A minibinder for a bacterial Lin1244/Lin1753-like N-terminal domain-containing protein

The binder covers a surface of this target formed by an exposed strand edge, neighbouring helices rich in leucine and phenylalanine, and a helix near the C-terminus. The binding effects described here, like the structures, come from computation and may be mistaken.

Target sequence: MIKKKIIDKERIRRIDGGFAFIPHRFLTGGFVNDLSPDQLLLYFFLILAADRFGLSFYSYDKICTLLEMSLDQYVEARCALIKKELIAFDGTLFQVLALPQPPKKSNHQQPHPLDQIAQNMFKEVAS

Starting binder, 74 residues: EDYIFLRFRRLPDGRRVLYMVVPYSPLRRYFRRYGAESFREILRYLIEKFRFSEAIVIFRFRGREFRWRIRRRQ

Predicted structure:
Amino acid sequence: MIKKKIIDKERIRRIDGGFAFIPHRFLTGGFVNDLSPDQLLLYFFLILAADRFGLSFYSYDKICTLLEMSLDQYVEARCALIKKELIAFDGTLFQVLALPQPPKKSNHQQPHPLDQIAQNMFKEVAS
Amino acid sequence: EDYIFLRFRRLPDGRRVLYMVVPYSPLRRYFRRYGAESFREILRYLIEKFRFSEAIVIFRFRGREFRWRIRRRQ
Repeated sequence: MIKKKIIDKERIRRIDGGFAFIPHRFLTGGFVNDLSPDQLLLYFFLILAADRFGLSFYSYDKICTLLEMSLDQYVEARCALIKKELIAFDGTLFQVLALPQPPKKSNHQQPHPLDQIAQNMFKEVAS
Repeated sequence: EDYIFLRFRRLPDGRRVLYMVVPYSPLRRYFRRYGAESFREILRYLIEKFRFSEAIVIFRFRGREFRWRIRRRQ
């Protein structure tokens, strides 16, 4: 097996001046709350690493090193993300996929006291 | 379109900051269902793991911009 050398840790996809975007459904559809911490960490890494088509490639040892995961943690998180249809992986290349349809979350309410609490929190931080 | 935008900046002093621009309505809906503390803890976890100094959540409401700073635990 060819040993892969980390060329420059500072240049491993700290996309300078770049950005990533996620549909709001990731939040409102409950995806973020359905992920374990390891799954969330791996998913956000892949979003950050992806090109504009959602494609990235990283060896397992680089990912495990960067995210401080054991191989078992990484494999389990990767498998879970694939099963949830959030990513595809072909053994070499990752692809971040369009979000699947989540189960319905239909109980929207009238204006709620939490809106007041949230605004008070934002006032406190912004002040 | 209703997207959450993640923008990453490295400041001149070497600190890395995660900017997250979130539409108000989705953010409000999340707070109603799961609580603002849940959102804060998720971001705190992510900035710690990715070694950002802080996250700044930005949203607009009625033409005004609001910023919510989430720092790492020290």

The binder's first strand pairs with target Ala20 to His24, while its two helices lie against the target's helices. Each mutant is compared with the parent, the best design so far, and its mutations are carried forward only if it becomes the new parent.

1. The mutant p.Tyr30Phe + p.Phe50Glu is far inferior by the score, with no reliable docking position. Binder Tyr30 loses the hydroxyl that can hydrogen-bond to target Asn33. Probably worse, a charge replaces binder Phe50, which sits among the target's hydrophobic Leu41, Phe44, Phe45, Leu48 and Leu67.

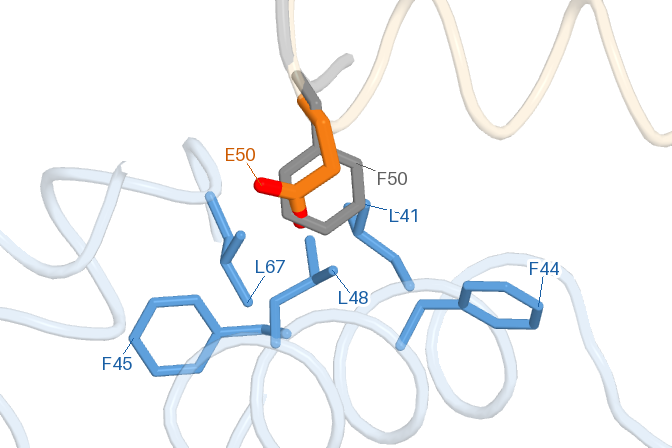
Mutation p.Phe50Glu overlaid on the parent's pose near target Leu41, Phe44, Phe45, Leu48 and Leu67, with the old side chain gray, the new orange and target residues blue. These views use one predicted model apiece and draw its polar contacts as dashes; the text goes by what most predictions agree on, which may be fewer bonds.

2. Combining p.Asp2Ser + p.Val22Phe + p.Tyr30Arg is predicted to diminish binding greatly, leaving the complex uncertain. Binder Asp2 bonds through its backbone, which serine retains. Likelier causes are crowding from the phenylalanine, or arginine replacing a ring that rests on target Leu27, Val32 and Asn33.

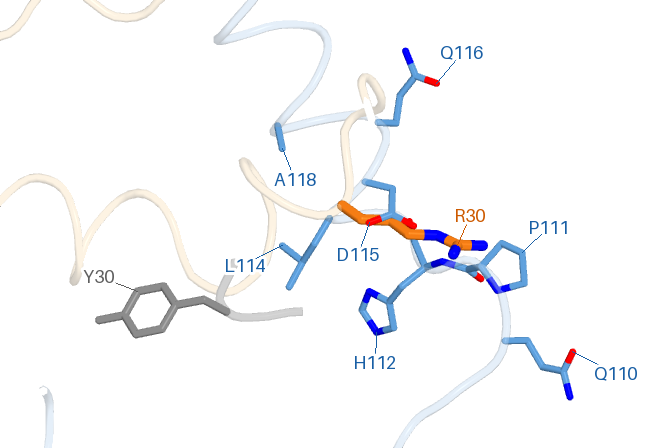
Mutation p.Tyr30Arg overlaid on the parent's pose, with target Gln110, His112, Leu114 and Asp115.

3. With p.Phe8Pro + p.Arg51Lys, the design is far superior by the score and becomes the parent. Binder Lys51 keeps the salt bridge to target Glu68, and Pro8 gives up a glancing contact with target Gly18. Binder Phe5 now reaches target Ile15, and binder Leu6 reaches target Leu48. Proline may help seat the strand, though neither mutation is tested alone.

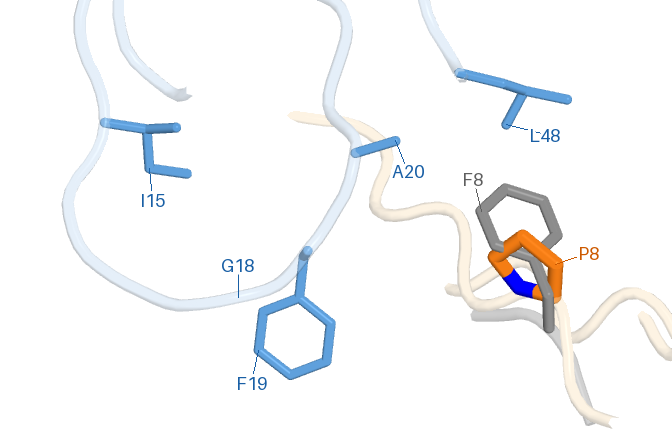
Mutation p.Phe8Pro with target Ile15, Gly18, Phe19, Ala20 and Leu48.

4. The pair p.Glu1Asp + p.Lys49Glu is predicted to be damaging. The shorter binder Asp1 keeps a salt bridge to target Arg25 but leaves target Pro23. Binder Glu49 still meets target Leu41, yet its negative charge may sit poorly near target Glu68.

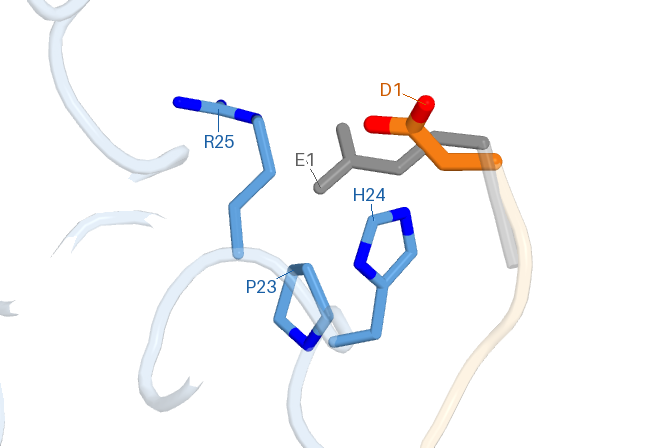
Mutation p.Glu1Asp with target Pro23, His24 and Arg25.

5. The changes p.Arg28Asp + p.Arg29Glu + p.Tyr45Phe are predicted to be tolerated, leaving the parent in place. Binder residue 28 loses its salt bridge to target Asp115, while residue 29 stays against target Thr28. Binder Phe45 cannot hydrogen-bond to the backbone of target Pro37, but keeps its packing and adds target Leu40, which may compensate.

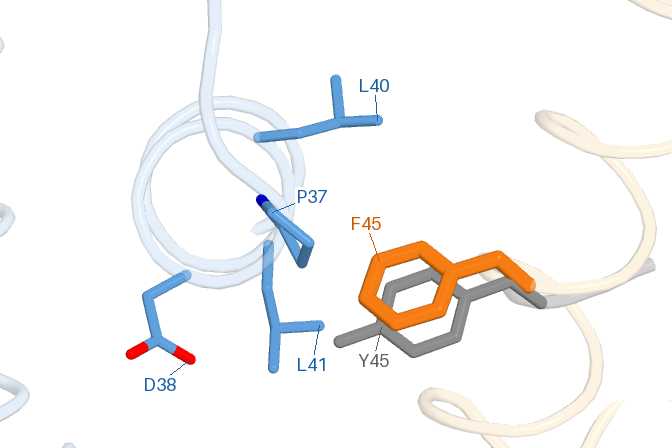
Mutation p.Tyr45Phe with target Pro37, Asp38, Leu40 and Leu41.

6. Next, p.Glu1Tyr + p.Leu18Met + p.Arg33Asn is inferior by the score. Binder Tyr1 only brushes target His24, forfeiting the Arg25 salt bridge and Pro23 contact, and binder Phe5 leaves target Ile15. These losses may outweigh binder Met18 reaching target Leu48 as well as Phe44. Binder residue 33 stays peripheral.

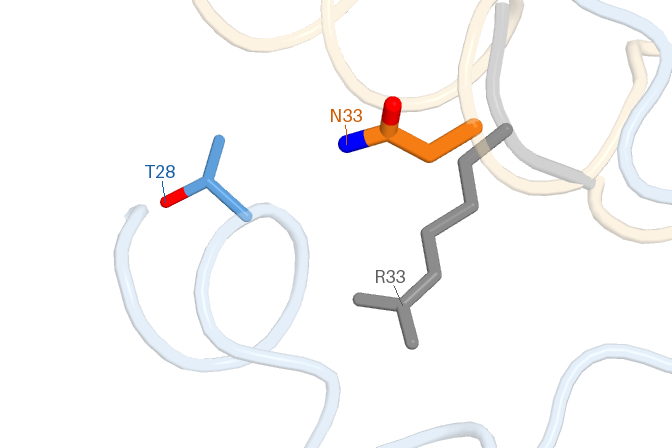
Mutation p.Arg33Asn with target Thr28.

7. A large drop in binding is predicted for p.Leu6Phe + p.Phe50Trp. Binder Phe6 keeps its backbone bond to target Ala20 and adds Ile22, but binder Trp50 loses target Leu41 and Leu67. The binder shifts, and its Leu18 parts from target Phe44. Two enlarged side chains probably overfill the same patch.

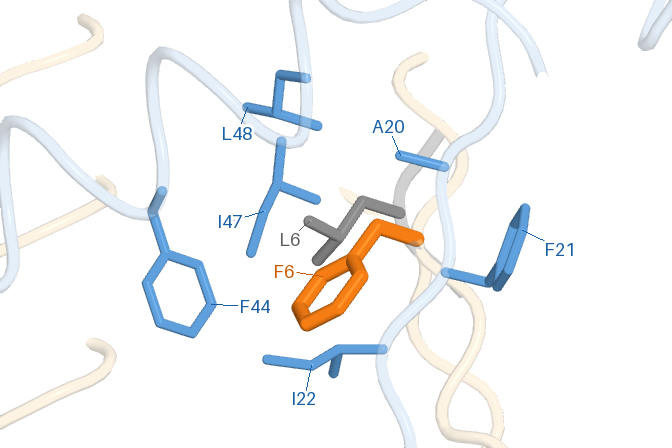
Mutation p.Leu6Phe with target Ala20, Ile22, Phe44, Ile47 and Leu48.

8. Introducing p.Arg33Ser + p.Ile42Val is predicted to diminish binding. Binder Ser33 loses a faint contact with target Thr28. The smaller binder Val42 still meets target Val32, but binder Tyr30 no longer does. Looser packing here may be the cost, despite new binder contacts with target Ile15, Asp16 and Gly18.

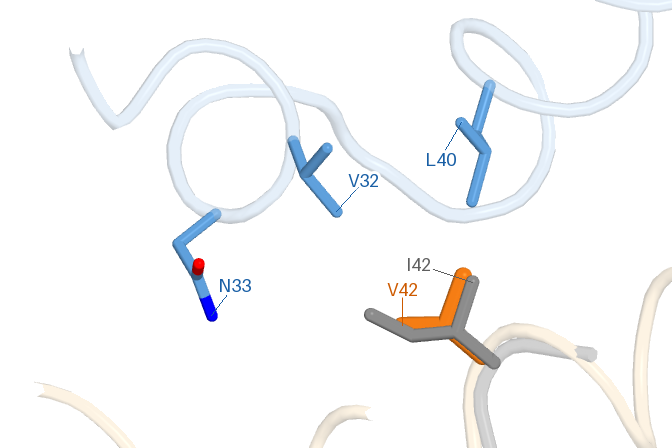
Mutation p.Ile42Val with target Val32, Asn33 and Leu40.

9. The set p.Val22Ile + p.Phe50Leu + p.Phe66Tyr is predicted to be advantageous and becomes the parent. Binder Leu50 retains target Leu41, Phe44 and Phe45 but releases Leu67 and Leu48, the latter now met by binder Phe52. Binder Tyr66 gains contact with target Phe122, while binder Ile22, like the valine, only grazes target Leu27. The new packing could explain the gain, but no single mutation can be credited.

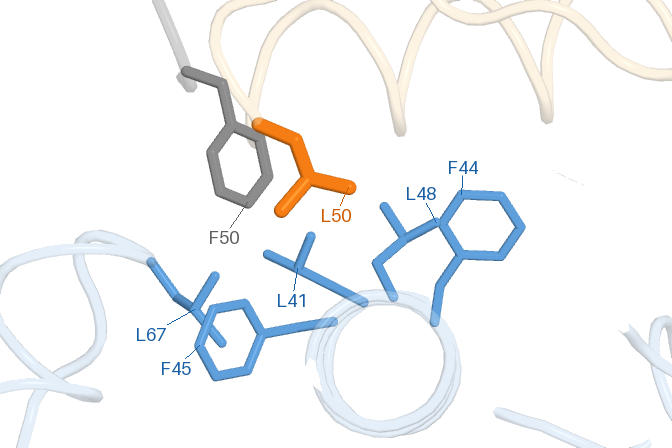
Mutation p.Phe50Leu with target Leu41, Phe44, Phe45, Leu48 and Leu67.

10. For p.Tyr3Asp + p.Leu6Tyr + p.Leu18Glu, the prediction is severely damaging, with no dependable complex. In the parent, binder Tyr3 covers target Phe21, Ile22 and Pro23, and binder Leu6 and Leu18 both touch target Phe44. Two charges and a bulky polar ring probably suit these nonpolar surfaces badly.

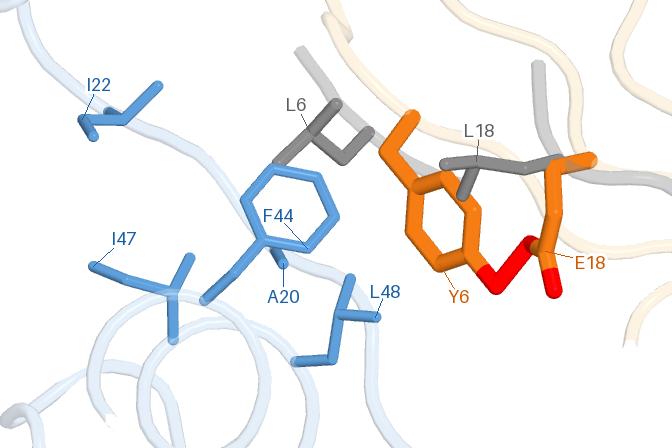
Mutations p.Leu6Tyr + p.Leu18Glu overlaid on the parent's pose, with target Ala20, Ile22, Phe44, Ile47 and Leu48.

11. The mutant p.Phe5Met + p.Arg28Asp is level with the parent by the score and is not kept. Binder Met5 lies on target Phe19 and Phe21 as the ring does. In this parent, binder Arg28 merely skims target Leu114, so aspartate has little to lose.

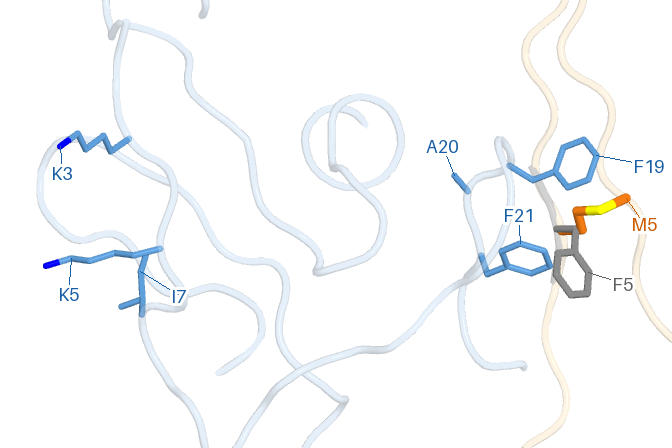
Mutation p.Phe5Met with target Ile7, Phe19, Ala20 and Phe21.

12. Predicted binding is about unchanged by p.Phe5Leu + p.Arg32Tyr. Binder Leu5 also covers target Phe19 and Phe21, suggesting that this position needs hydrophobic bulk but no ring. Binder residue 32 sheds only marginal contacts with target Gln109 and Gln110.

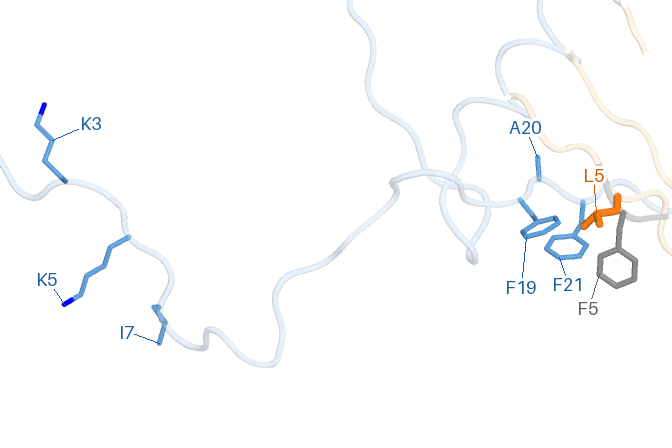
Mutation p.Phe5Leu with target Ile7, Phe19, Ala20 and Phe21.

13. Together, p.Ala36Glu + p.Leu46Ala + p.Phe59Leu are predicted to be damaging. Binder Ala46 keeps target Phe44 but cannot reach Leu40 or Leu41. Binder Leu59 loses target Met121, and binder Glu36 loses a light touch on target Ile117. The binder shifts, plausibly because two supporting side chains shrink.

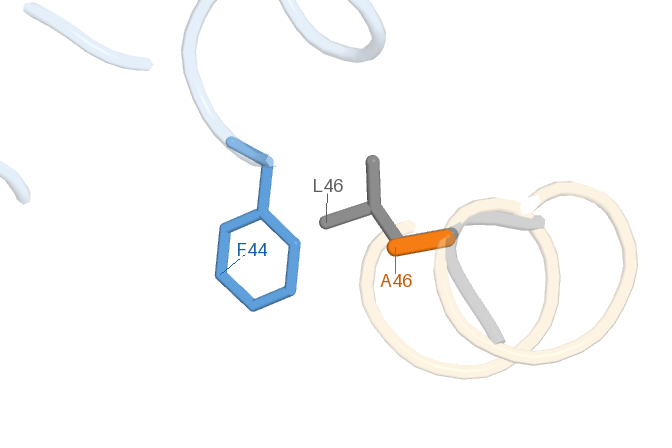
Mutation p.Leu46Ala with target Phe44, the parent overlaid on the new pose.

14. The design carrying p.Phe31Ile + p.Lys49Glu is inferior by the score. Binder residue 49 still touches target Leu41, but its salt bridge to target Glu68 becomes a meeting of like charges. Both mutants with this glutamate fare worse, consistent with repulsion, though here binder Ile31 also loosens the contact with target Leu114.

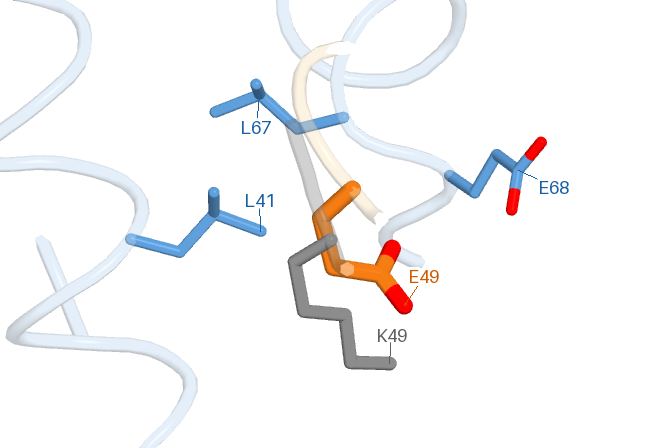
Mutation p.Lys49Glu with target Leu41, Leu67 and Glu68.

15. Binding is predicted to fall steeply with p.Tyr3Ser + p.Leu46Asn, and no convincing pose emerges. Serine is probably too small to replace binder Tyr3 over target Phe21 to Pro23. Asparagine puts a polar amide where binder Leu46 meets target Leu40, Leu41 and Phe44.

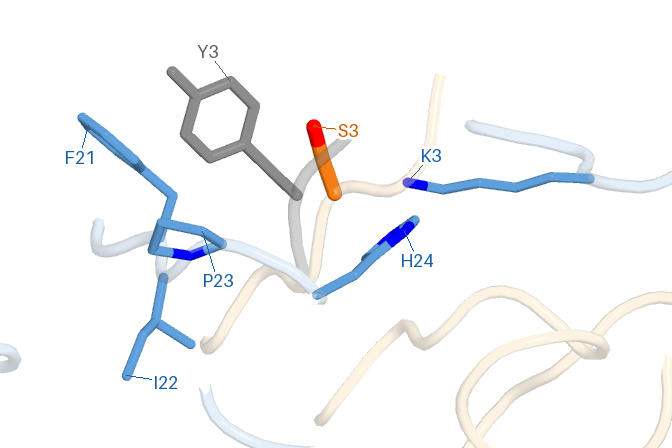
Mutation p.Tyr3Ser overlaid on the parent's pose, with target Phe21, Ile22, Pro23 and His24.

16. The combination p.Arg28Glu + p.Arg33Gln is predicted to be neutral. Binder Glu28 rests on target Ile117, while binder Gln33 keeps, of arginine's several faint contacts, only target Thr28. Neither positive charge seems necessary.

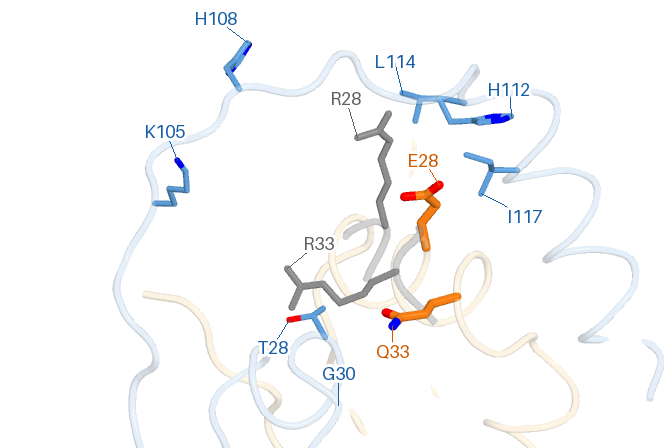
Mutations p.Arg28Glu + p.Arg33Gln with target Thr28, Gly30, Lys105, Leu114 and Ile117.

17. By the score, p.Glu1Gln + p.Arg60Met + p.Arg64Glu roughly ties with the parent. None of these binder positions holds a steady contact in the parent, and Gln1 only brushes target His24. The pose moves and binder Tyr3 leaves target Ile22, without evident cost.

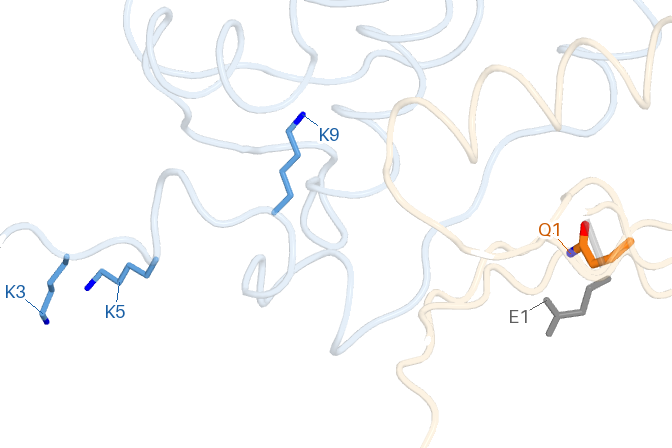
Mutation p.Glu1Gln with target Lys3, Lys5 and Lys9.

18. The mutations p.Glu1Asp + p.Phe31Leu are predicted to be tolerated, without gain. Binder Leu31 trades target Leu114 for Met121, one hydrophobic partner for another, and binder Ile42 leaves target Val32. Binder Asp1 grazes target His24 and Arg25. Its tolerance here points toward p.Lys49Glu as the problem in mutant 4, although the parents differ.

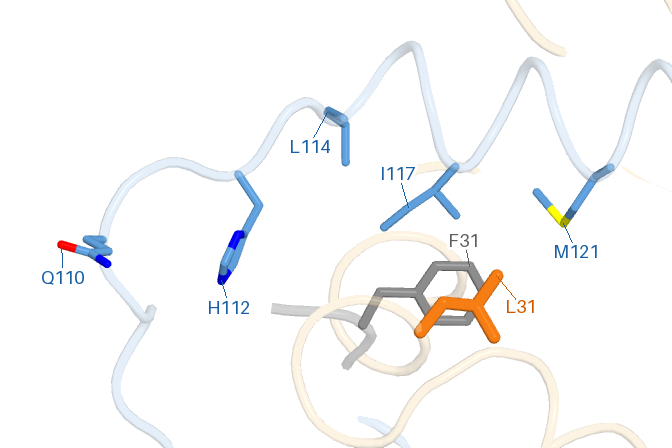
Mutation p.Phe31Leu with target Leu114, Ile117 and Met121.

19. With p.Arg7Leu + p.Arg28Leu + p.Arg32Glu, predicted binding stays about the same. Binder Leu7 settles on target Phe19, binder Leu28 on target Leu114, and binder Glu32 on target Leu114 and Ile117. The contacts do not explain why this extra packing brings no gain.

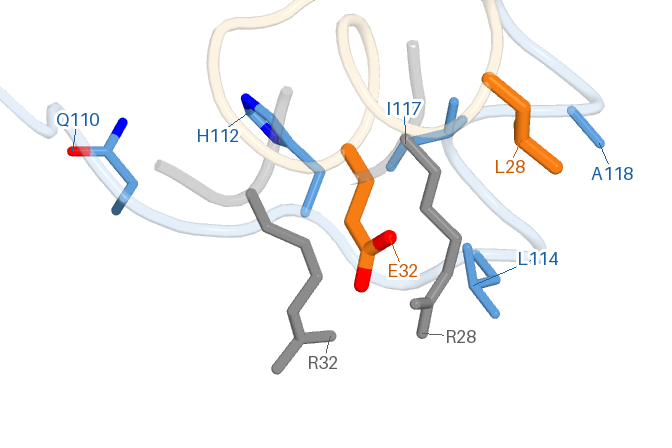
Mutations p.Arg28Leu + p.Arg32Glu with target His112, Leu114, Ile117 and Ala118.

The best design is mutant 9, which carries p.Phe8Pro + p.Val22Ile + p.Phe50Leu + p.Arg51Lys + p.Phe66Tyr. It is far superior to the start by the score, and its interface is modelled with confidence.

Final sequence: EDYIFLRPRRLPDGRRVLYMVIPYSPLRRYFRRYGAESFREILRYLIEKLKFSEAIVIFRFRGREYRWRIRRRQ

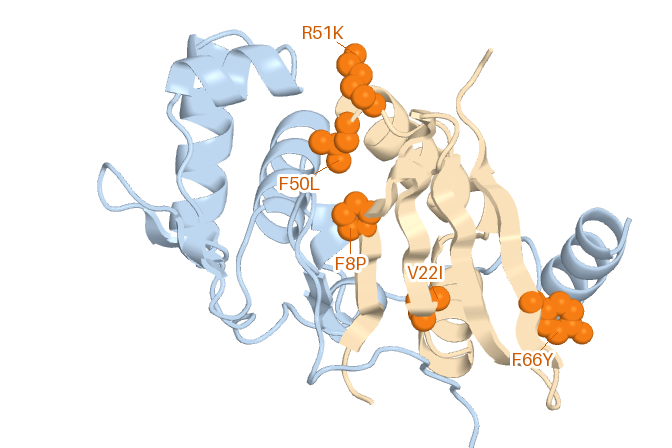
The whole final complex, with the target pale blue, the binder pale orange and side chains that differ from the start as orange spheres.

For this target, the predictions favor a binder strand paired with target Ala20 to His24. On that strand, they favor tyrosine at binder position 3, phenylalanine, methionine or leucine at 5, and leucine at 6. Binder Leu6, Leu18, Leu46, Leu50 and Phe52 cover the hydrophobic patch around target Leu41, Phe44 and Leu48. Binder Tyr30 and Ile42 hold the region from target Leu27 to Asn33, a ring at binder 45 covers target Pro37, and binder Phe59, Tyr66 and Trp68 meet target Met121 and Phe122. Positive side chains at binder 49 and 51 complement target Glu68. Pro8 is worth keeping, while binder positions 7, 28, 29, 32, 60 and 64 appear permissive.

Because every mutant combines changes, the warnings are inferences. The predictions disfavor charged or polar groups in the hydrophobic patch, larger rings at binder 6 and 50 together, small replacements at 3 or 46, arginine at 30, and a negative charge facing target Glu68.